# Shaping a minibinder for a bacterial HIT domain protein

A surface that mixes greasy, polar and charged groups poses a chemical problem: covering its greasy patches is favorable, but polar groups stripped of water need new partners. Our target, a bacterial HIT domain-containing protein, presents such a surface to a 69-residue minibinder. All structures and binding outcomes here are computed rather than measured, and may be mistaken.

Target sequence: MPADFLRPDPPAAGCELCHESGGTLVWQDDAWRVIRIADANFPGFYRVVSRQHVAEFSDLDDAARARAMTLVAVVERALRETLAPTKVNLAALGNMVPHLHWHVIARFDWDSHFPQPIWGARQREVQPPAAERLAQRLTGLDERVATALSRAS

Starting binder: MSRAERLFRETRRLFLENVEANPDEDVVLVPNKRRDEEGRLTVTFRRRRNPETGEFEISASVEYEPPRR

Modelled complex:
Amino acid sequence: MPADFLRPDPPAAGCELCHESGGTLVWQDDAWRVIRIADANFPGFYRVVSRQHVAEFSDLDDAARARAMTLVAVVERALRETLAPTKVNLAALGNMVPHLHWHVIARFDWDSHFPQPIWGARQREVQPPAAERLAQRLTGLDERVATALSRAS
Amino acid sequence: MSRAERLFRETRRLFLENVEANPDEDVVLVPNKRRDEEGRLTVTFRRRRNPETGEFEISASVEYEPPRR
């Protein structure tokens, strides 16, 4: 039983993450979903999403918050080991989709936006796109992430 | 329908959606876990390109962990 989670709220009308996975599903348990976001500029881009509608991180109890951060850290480590990024960005924003999700994004000092966040101003053109440049390393990344998440569960 | 059958069908549906969305990916893997008072059940579907033949191979597994005690 997920004693660490609030009771299920009804899905919120208009909440994309209540009604759809929000991306390519990589791993799921009874409380959390991990998805991959397809983006040619930021190919190591995952989100750790609460399965229930939770608006803010502090709406979780202590154990659920710790669990969320454990999953985030697992995804981050997999990105570091596989892609050797300059940095990994971790963020929970929610201004556009107010359903709790943590972005986990591999960043390279050559990527199109570095050192800006991916939502900031583009800094340079990147050719070929990052996804193409990293294609060999990206092979099997979802499986590495899913396997690591399964071990942490 | 049993708990295991429901989870298996849910996981298969999610897996097939991922396969359709990612037809050329070398690996598509969907593990899906559920726990309750009967224990933890994990259903996993995998599609992997066989590197020797170039053809995709699909497999599924079901794992069960009983409740503590």

Substitutions are always in the binder, and each variant is compared with the working design, the best so far. We begin with a binder that cannot be reliably placed on the target.

## Variant 1

Is it true that Asn32 to Val with Arg46 to Lys would leave binding unaffected? No, predicted binding drops. These positions lie in the first and second strands, but neither design docks convincingly, so contacts cannot explain the loss. We keep the starting design.

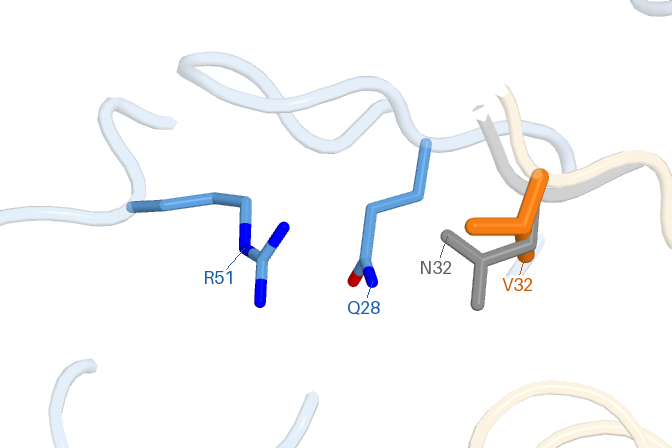
Asn32 to Val near target Gln28 and Arg51, with the old side chain gray, the new one orange and target residues blue. In every panel, a dashed line is a polar contact in that particular model; the description keeps to bonds found in a majority of the models.

## Variant 2

What is the binding outcome of Glu37 to Met with Glu57 to Arg? A predicted improvement. Neither new side chain, in a loop and the third strand respectively, steadily touches the target, leaving the gain unexplained. This becomes the working design.

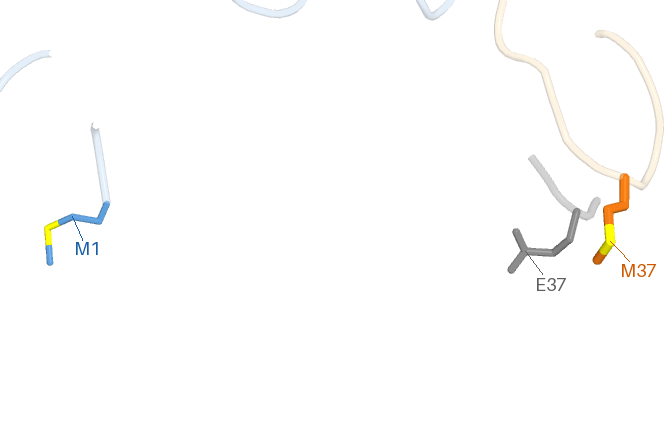
Glu37 to Met, with target Met1.

## Variant 3

What happens when the binder carries Tyr64 to Ala? Predicted binding improves, and we keep the substitution. This third-strand position makes no lasting target contact before or after, suggesting an indirect effect. Elsewhere, binder Val27 now rests against target Glu143, and binder Lys33 forms a backbone hydrogen bond with target Asp30.

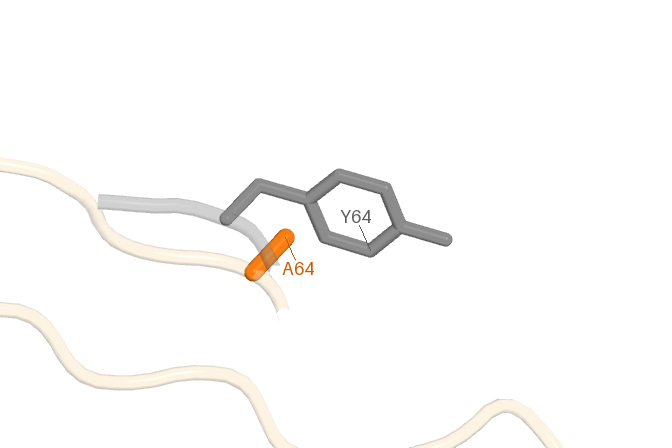
Tyr64 to Ala, with no target residue close enough to draw.

## Variant 4

Would Asn32 to Leu leave binding unaffected? No, predicted binding falls sharply. The first-strand asparagine lies against target Gln28 and hydrogen-bonds to it; with leucine, no reliable placement remains. Leucine is similar in size but lacks the amide, so polarity probably matters here. Asn32 stays.

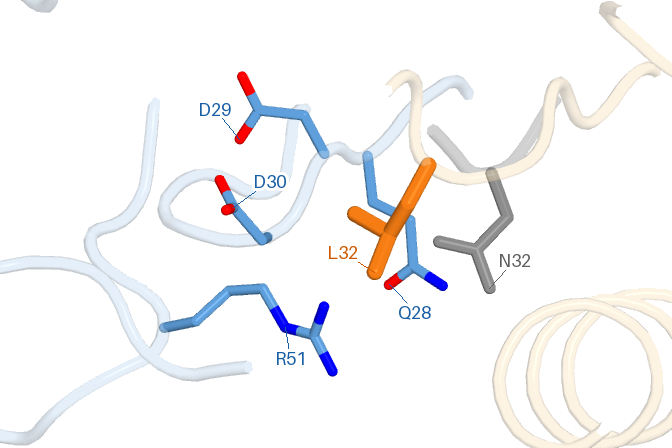
Asn32 to Leu beside target Gln28, Asp29, Asp30 and Arg51.

## Variant 5

What comes of Pro31 to Ser, Lys33 to Asp and Met37 to Glu? A large predicted improvement, and all three carry forward.

Pro31 rested on target Trp27 and Ala146 and paired with the backbone of target Gln28. Serine, which has the backbone NH that proline lacks, pairs with both target Val26 and Gln28 and hydrogen-bonds to target Ser150. Asp33 keeps lysine's contacts with target Gln28 and Asp29, loses the backbone bond to Asp30, and adds Trp27 and Ser153. Position 37 remains out of steady contact. Better strand pairing may contribute, but no substitution is isolated.

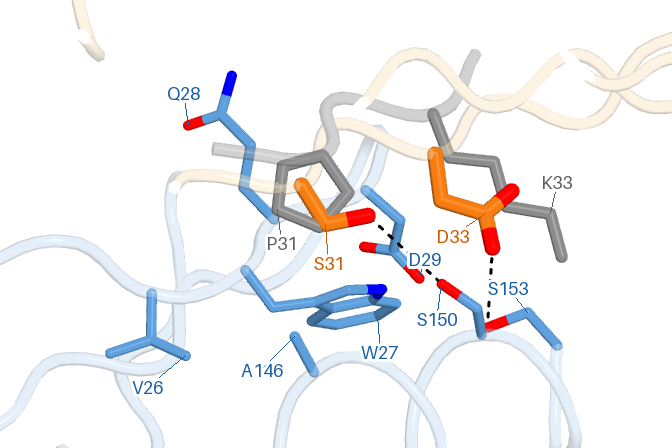
Lys33 to Asp and Pro31 to Ser, with target Val26 through Asp29, Ala146, Ser150 and Ser153.

## Variant 6

What happens with Leu7 to Arg, Leu14 to Arg and Leu29 to Val? Predicted binding deteriorates greatly, so we discard them. On the binder's helix, Arg7 gains a salt bridge to target Asp30 but approaches target Arg51. Arg14 still touches target Leu25 but nears target Arg33. The binder shifts, and position 29 trades target Asp142 and Glu143 for Leu25. Repulsion between arginines may outweigh the new bridge.

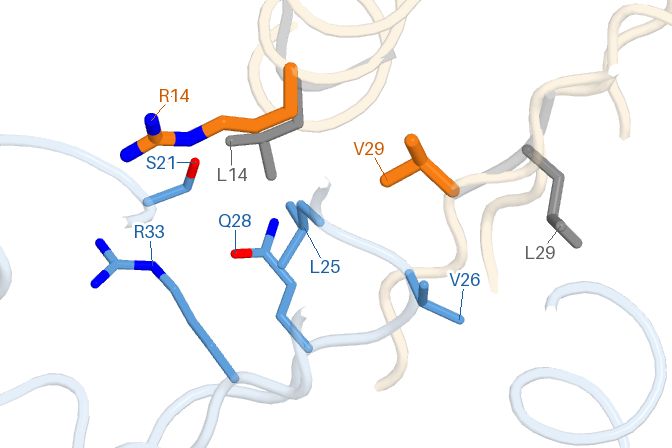
Leu29 to Val and Leu14 to Arg near target Leu25, Val26 and Arg33, with the old binder laid onto the new pose.

## Variant 7

Is it true that Asp33 to Glu would make no difference? No, predicted binding rises, and we adopt it. Position 33 itself does not explain why: it loses its contacts with target Trp27, Gln28, Asp29 and Ser153 and sits near the like-charged target Asp30. The gain may come from the binder's repositioning. Its Val28 replaces Leu29 against target Asp142 and Glu143, its Asn22 hydrogen-bonds to target Thr24, and its Glu25 escapes target Asp142.

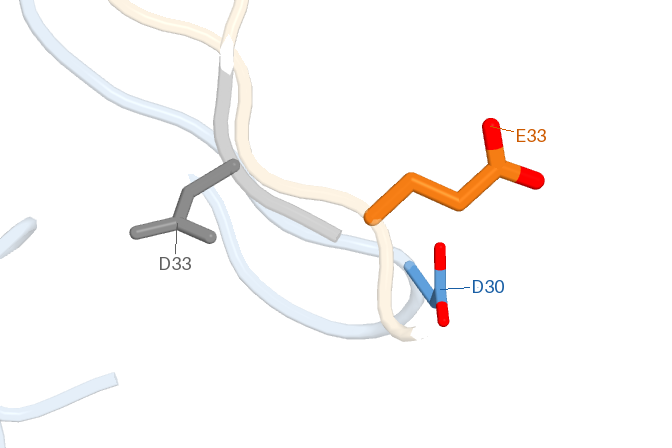
Asp33 to Glu beside target Asp30, with the old binder laid onto the new pose.

## Variant 8

What is the outcome of Asn18 to Phe, Leu29 to Trp and Arg34 to Thr? A large predicted reduction, with no dependable docking, so we reject them. In the working design, helical Asn18 hydrogen-bonds to the backbone of target Leu25, Leu29 nestles against target Leu25, Val26 and Trp27, and Arg34 only grazes the target. Phenylalanine cannot supply that bond, and tryptophan may be too bulky.

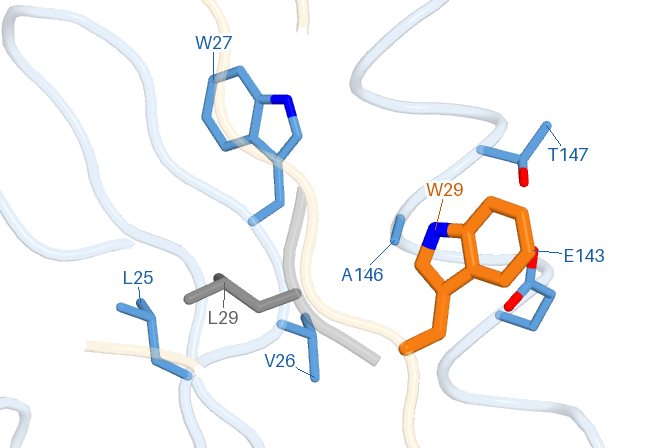
Leu29 to Trp near target Leu25, Val26, Trp27 and Ala146, with the variant laid onto the earlier pose.

## Variant 9

What happens when the binder carries Glu25 to Lys and Arg40 to Met? Predicted binding deteriorates sharply, and placement again becomes uncertain. Loop residue Glu25 formed a salt bridge with target Arg36, which lysine would repel. Second-strand Arg40 hydrogen-bonded to the backbone of target Ser150 and Ser153, which methionine cannot mimic. Either loss could matter, and both originals stay.

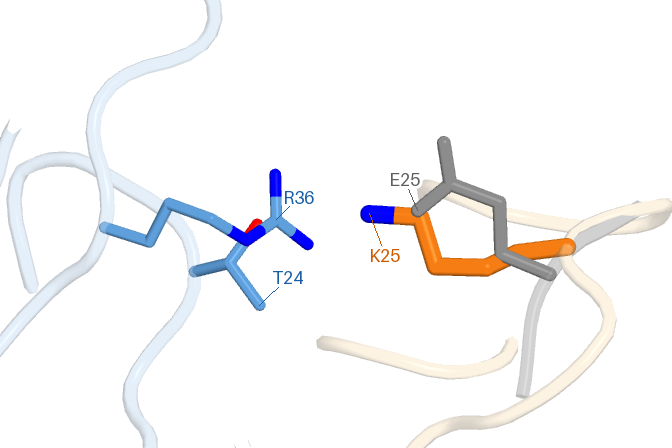
Glu25 to Lys near target Thr24 and Arg36, with the variant laid onto the earlier pose.

## Variant 10

Would Glu33 to Gln with Arg68 to Leu leave binding unchanged? No, predicted binding rises, giving a new working design. Glutamine keeps glutamate's shape without its charge, plausibly easing repulsion from target Asp30, which now forms a salt bridge with binder Arg35. Binder Arg40 adds a hydrogen bond to target Ser150. Loop position 68 loses only a glancing contact with target Ser153, though its contribution cannot be separated.

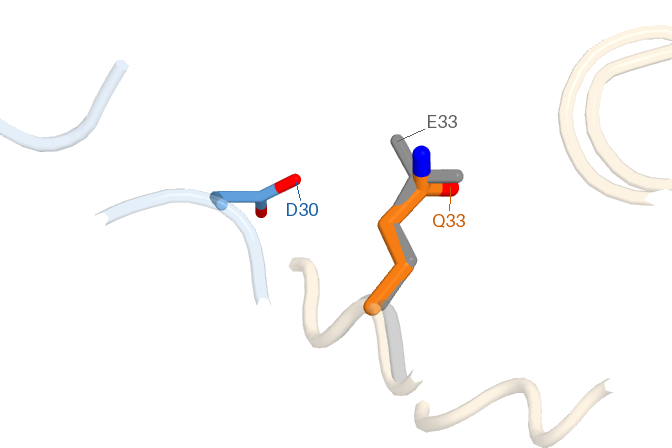
Glu33 to Gln beside target Asp30.

## Variant 11

What is the outcome of Asn32 to Leu in this background? A large predicted reduction, so asparagine stays. By now it hydrogen-bonds to target Trp27 and Ser150, pairs with the backbone of target Gln28 and touches target Ser153. Leucine merely leans on that Gln28, and the binder shifts, pulling its Val28 off the target helix. The amide appears to fix the strand's alignment.

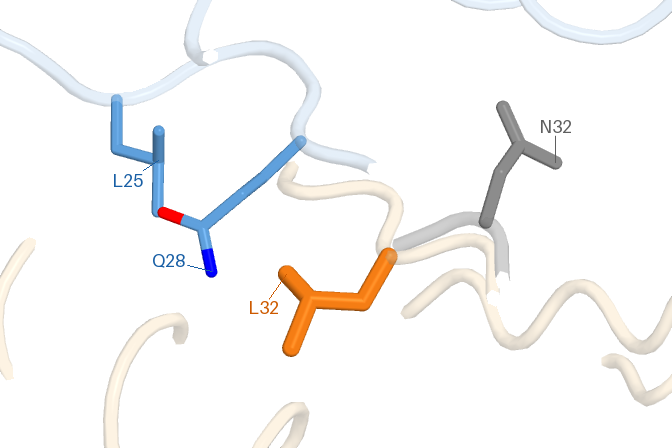
Asn32 to Leu near target Leu25 and Gln28, with the old binder laid onto the new pose.

## Variant 12

What happens with Glu10 to Gln, Val28 to Thr and Arg40 to Gln? Predicted binding deteriorates, and we drop them. Helical position 10 only skims the target either way. Threonine gains a hydrogen bond to target Glu143 but loses valine's packing against target Asp142 and Ala146. Gln40 touches target Ser153 without arginine's hydrogen bonds. One new bond apparently cannot repay these losses.

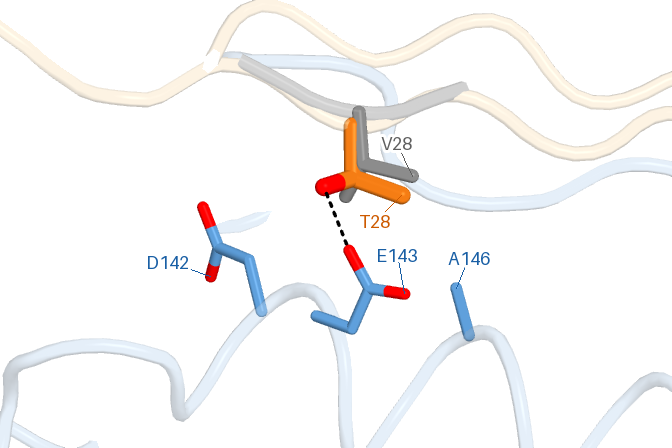
Val28 to Thr beside target Asp142, Glu143 and Ala146.

## Variant 13

Is it true that Arg40 to Glu with Arg46 to Leu would leave binding unaffected? No, predicted binding drops. Glutamate cannot donate hydrogen bonds to the backbone of target Ser150 and Ser153, and leucine forfeits the salt bridge to target Glu143. The binder shifts, perhaps having lost two tethers. We retain both arginines.

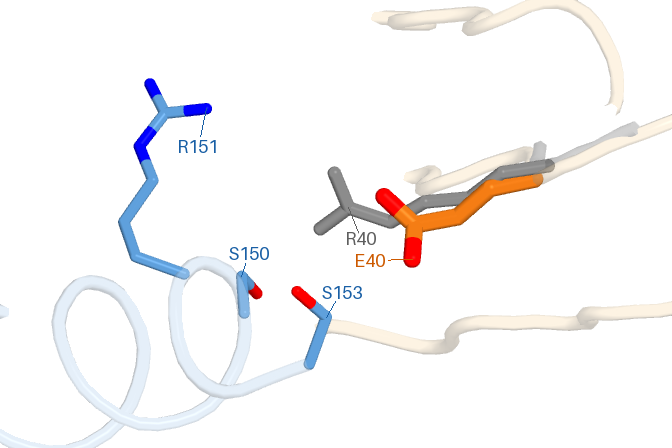
Arg40 to Glu beside target Ser150, Arg151 and Ser153.

## Variant 14

What comes of Leu29 to Phe, Arg40 to Ile and Arg46 to Gln? A predicted reduction, so none is kept. In a shifted arrangement, Phe29 lies on target Glu143 and Ala146 instead of the target strand, while positions 40 and 46 lose steady contact. New backbone bonds from binder Ser31 to target Val26 and Gln28 seem insufficient compensation.

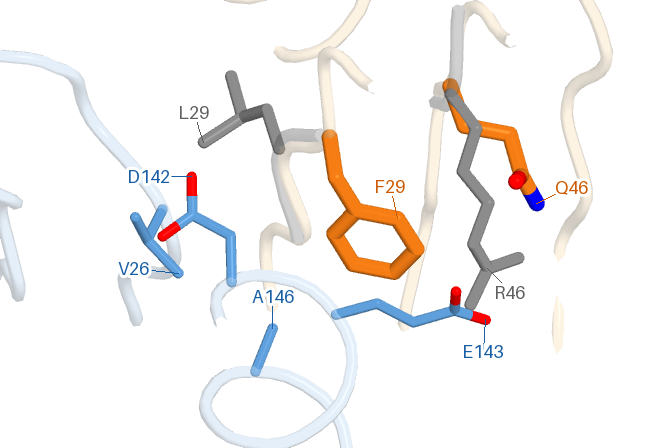
Leu29 to Phe and Arg46 to Gln near target Val26, Glu143 and Ala146, with the old binder laid onto the new pose.

## Variant 15

What happens when the binder carries Arg34 to Met and Arg40 to Lys? Predicted binding deteriorates, and we discard both. Position 34 remains peripheral. Lysine preserves the bonds to the backbone of target Ser150 and Ser153 but loses the additional Ser150 bond, and the binder shifts. Arginine's broader array of donors may matter beyond its charge, although Met34 could share responsibility.

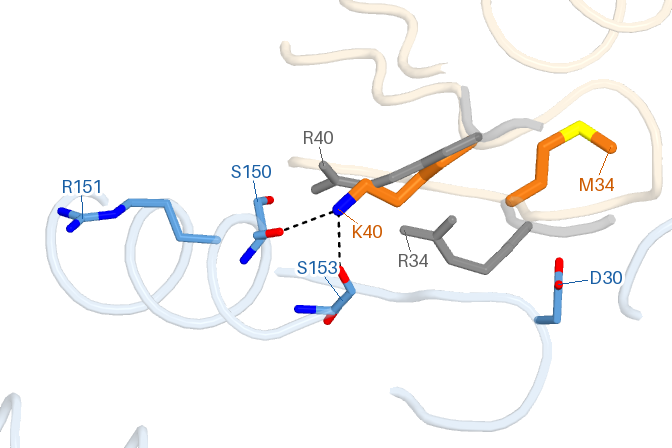
Arg40 to Lys and Arg34 to Met, with target Asp30, Ser150, Arg151 and Ser153.

## Variant 16

Would Glu25 to Leu with Ser31 to Gln leave binding unaffected? No, predicted binding drops, and the working design stands. Gln31 keeps serine's hydrogen bond to target Gln28 and adds packing, while leucine gives up the salt bridge to target Arg36. The missing bridge is the likelier cause.

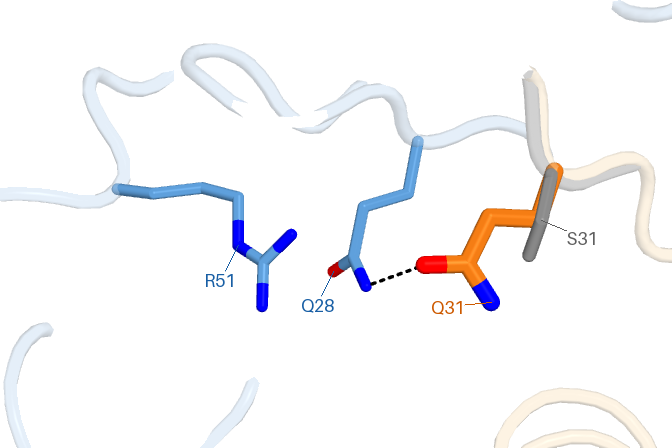
Ser31 to Gln beside target Gln28 and Arg51.

## Variant 17

What is the outcome of Asn32 to Thr, Gln33 to Leu and Arg57 to Glu? A predicted reduction, so we reject them. Threonine retains backbone pairing with target Gln28 but loses the hydrogen bonds to target Trp27 and Ser150. Position 33 still brushes target Asp30, and position 57 has no steady contact. Polarity without asparagine's reach may be inadequate.

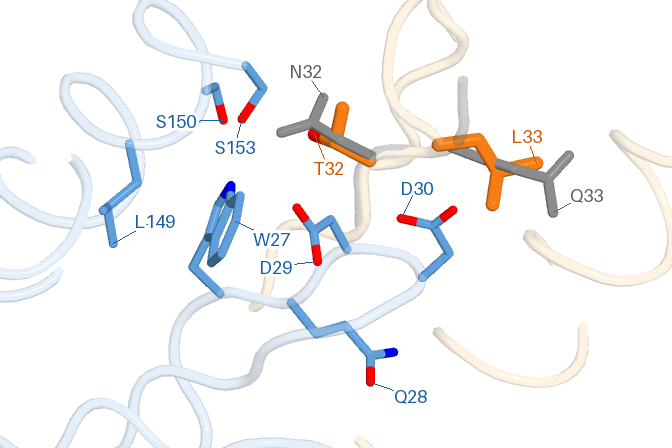
Asn32 to Thr and Gln33 to Leu, with target Trp27, Gln28, Asp30 and Ser150.

## Variant 18

What happens with Leu14 to Arg and Arg40 to Gln? Predicted binding deteriorates greatly, and neither is kept. The binder moves to another patch. Arg14 leaves target Leu25 to form a salt bridge with target Asp39, rest on target Phe42 and bond to the backbone of target Ile118. Gln40, stripped of arginine's bonds, just grazes target Asn95. The new contacts apparently cannot replace the old interface.

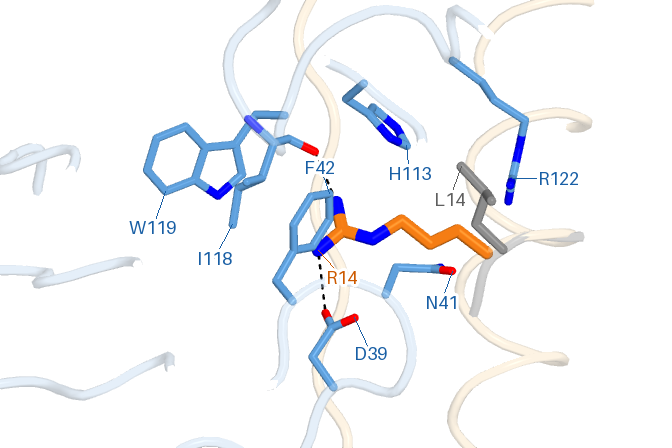
Leu14 to Arg near target Asp39, Phe42 and Ile118, with the old binder laid onto the new pose.

## What this target wants

The best design is variant 10, with a confidently modelled interface and far better predicted binding than the start. It carries Ser31, Gln33, Arg57, Ala64 and Leu68.

Final binder: MSRAERLFRETRRLFLENVEANPDEDVVLVSNQRRDEEGRLTVTFRRRRNPETGEFRISASVEAEPPLR

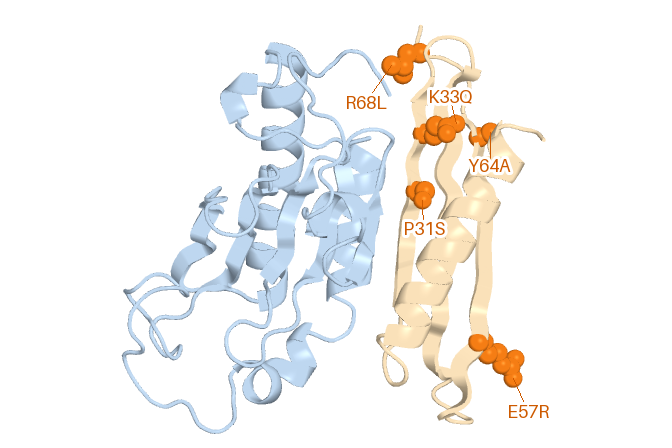
The final complex, with the target pale blue, the binder pale orange and side chains differing from the start as orange spheres.

The predictions favor a binder strand that pairs with the backbone of target Val26 and Gln28 through positions 30 and 32. Asparagine at 32 has the firmest support, since leucine alone twice causes a large predicted loss. Moderate-sized hydrophobic side chains supply the packing: binder Leu14 and Leu29 on target Leu25, binder Val30 on target Trp27 and Ala146, and binder Val28 on the target helix. Binder Asn18, Asn22 and Ser31 add hydrogen bonds to target Leu25, Thr24 and Gln28, respectively.

Around this core, the predictions favor complementary charges: binder Glu25 opposite target Arg36, binder Arg35 opposite target Asp30, and binder Arg46 and Arg48 opposite target Glu143. Position 40 appears to prefer arginine, which grips target Ser150 and Ser153, while neutral glutamine suits position 33. Most of these preferences are inferred from contacts or combined substitutions. The predictions discourage arginine at 14, large aromatics at 29, and giving up the polar anchors at 25, 32, 40 and 46.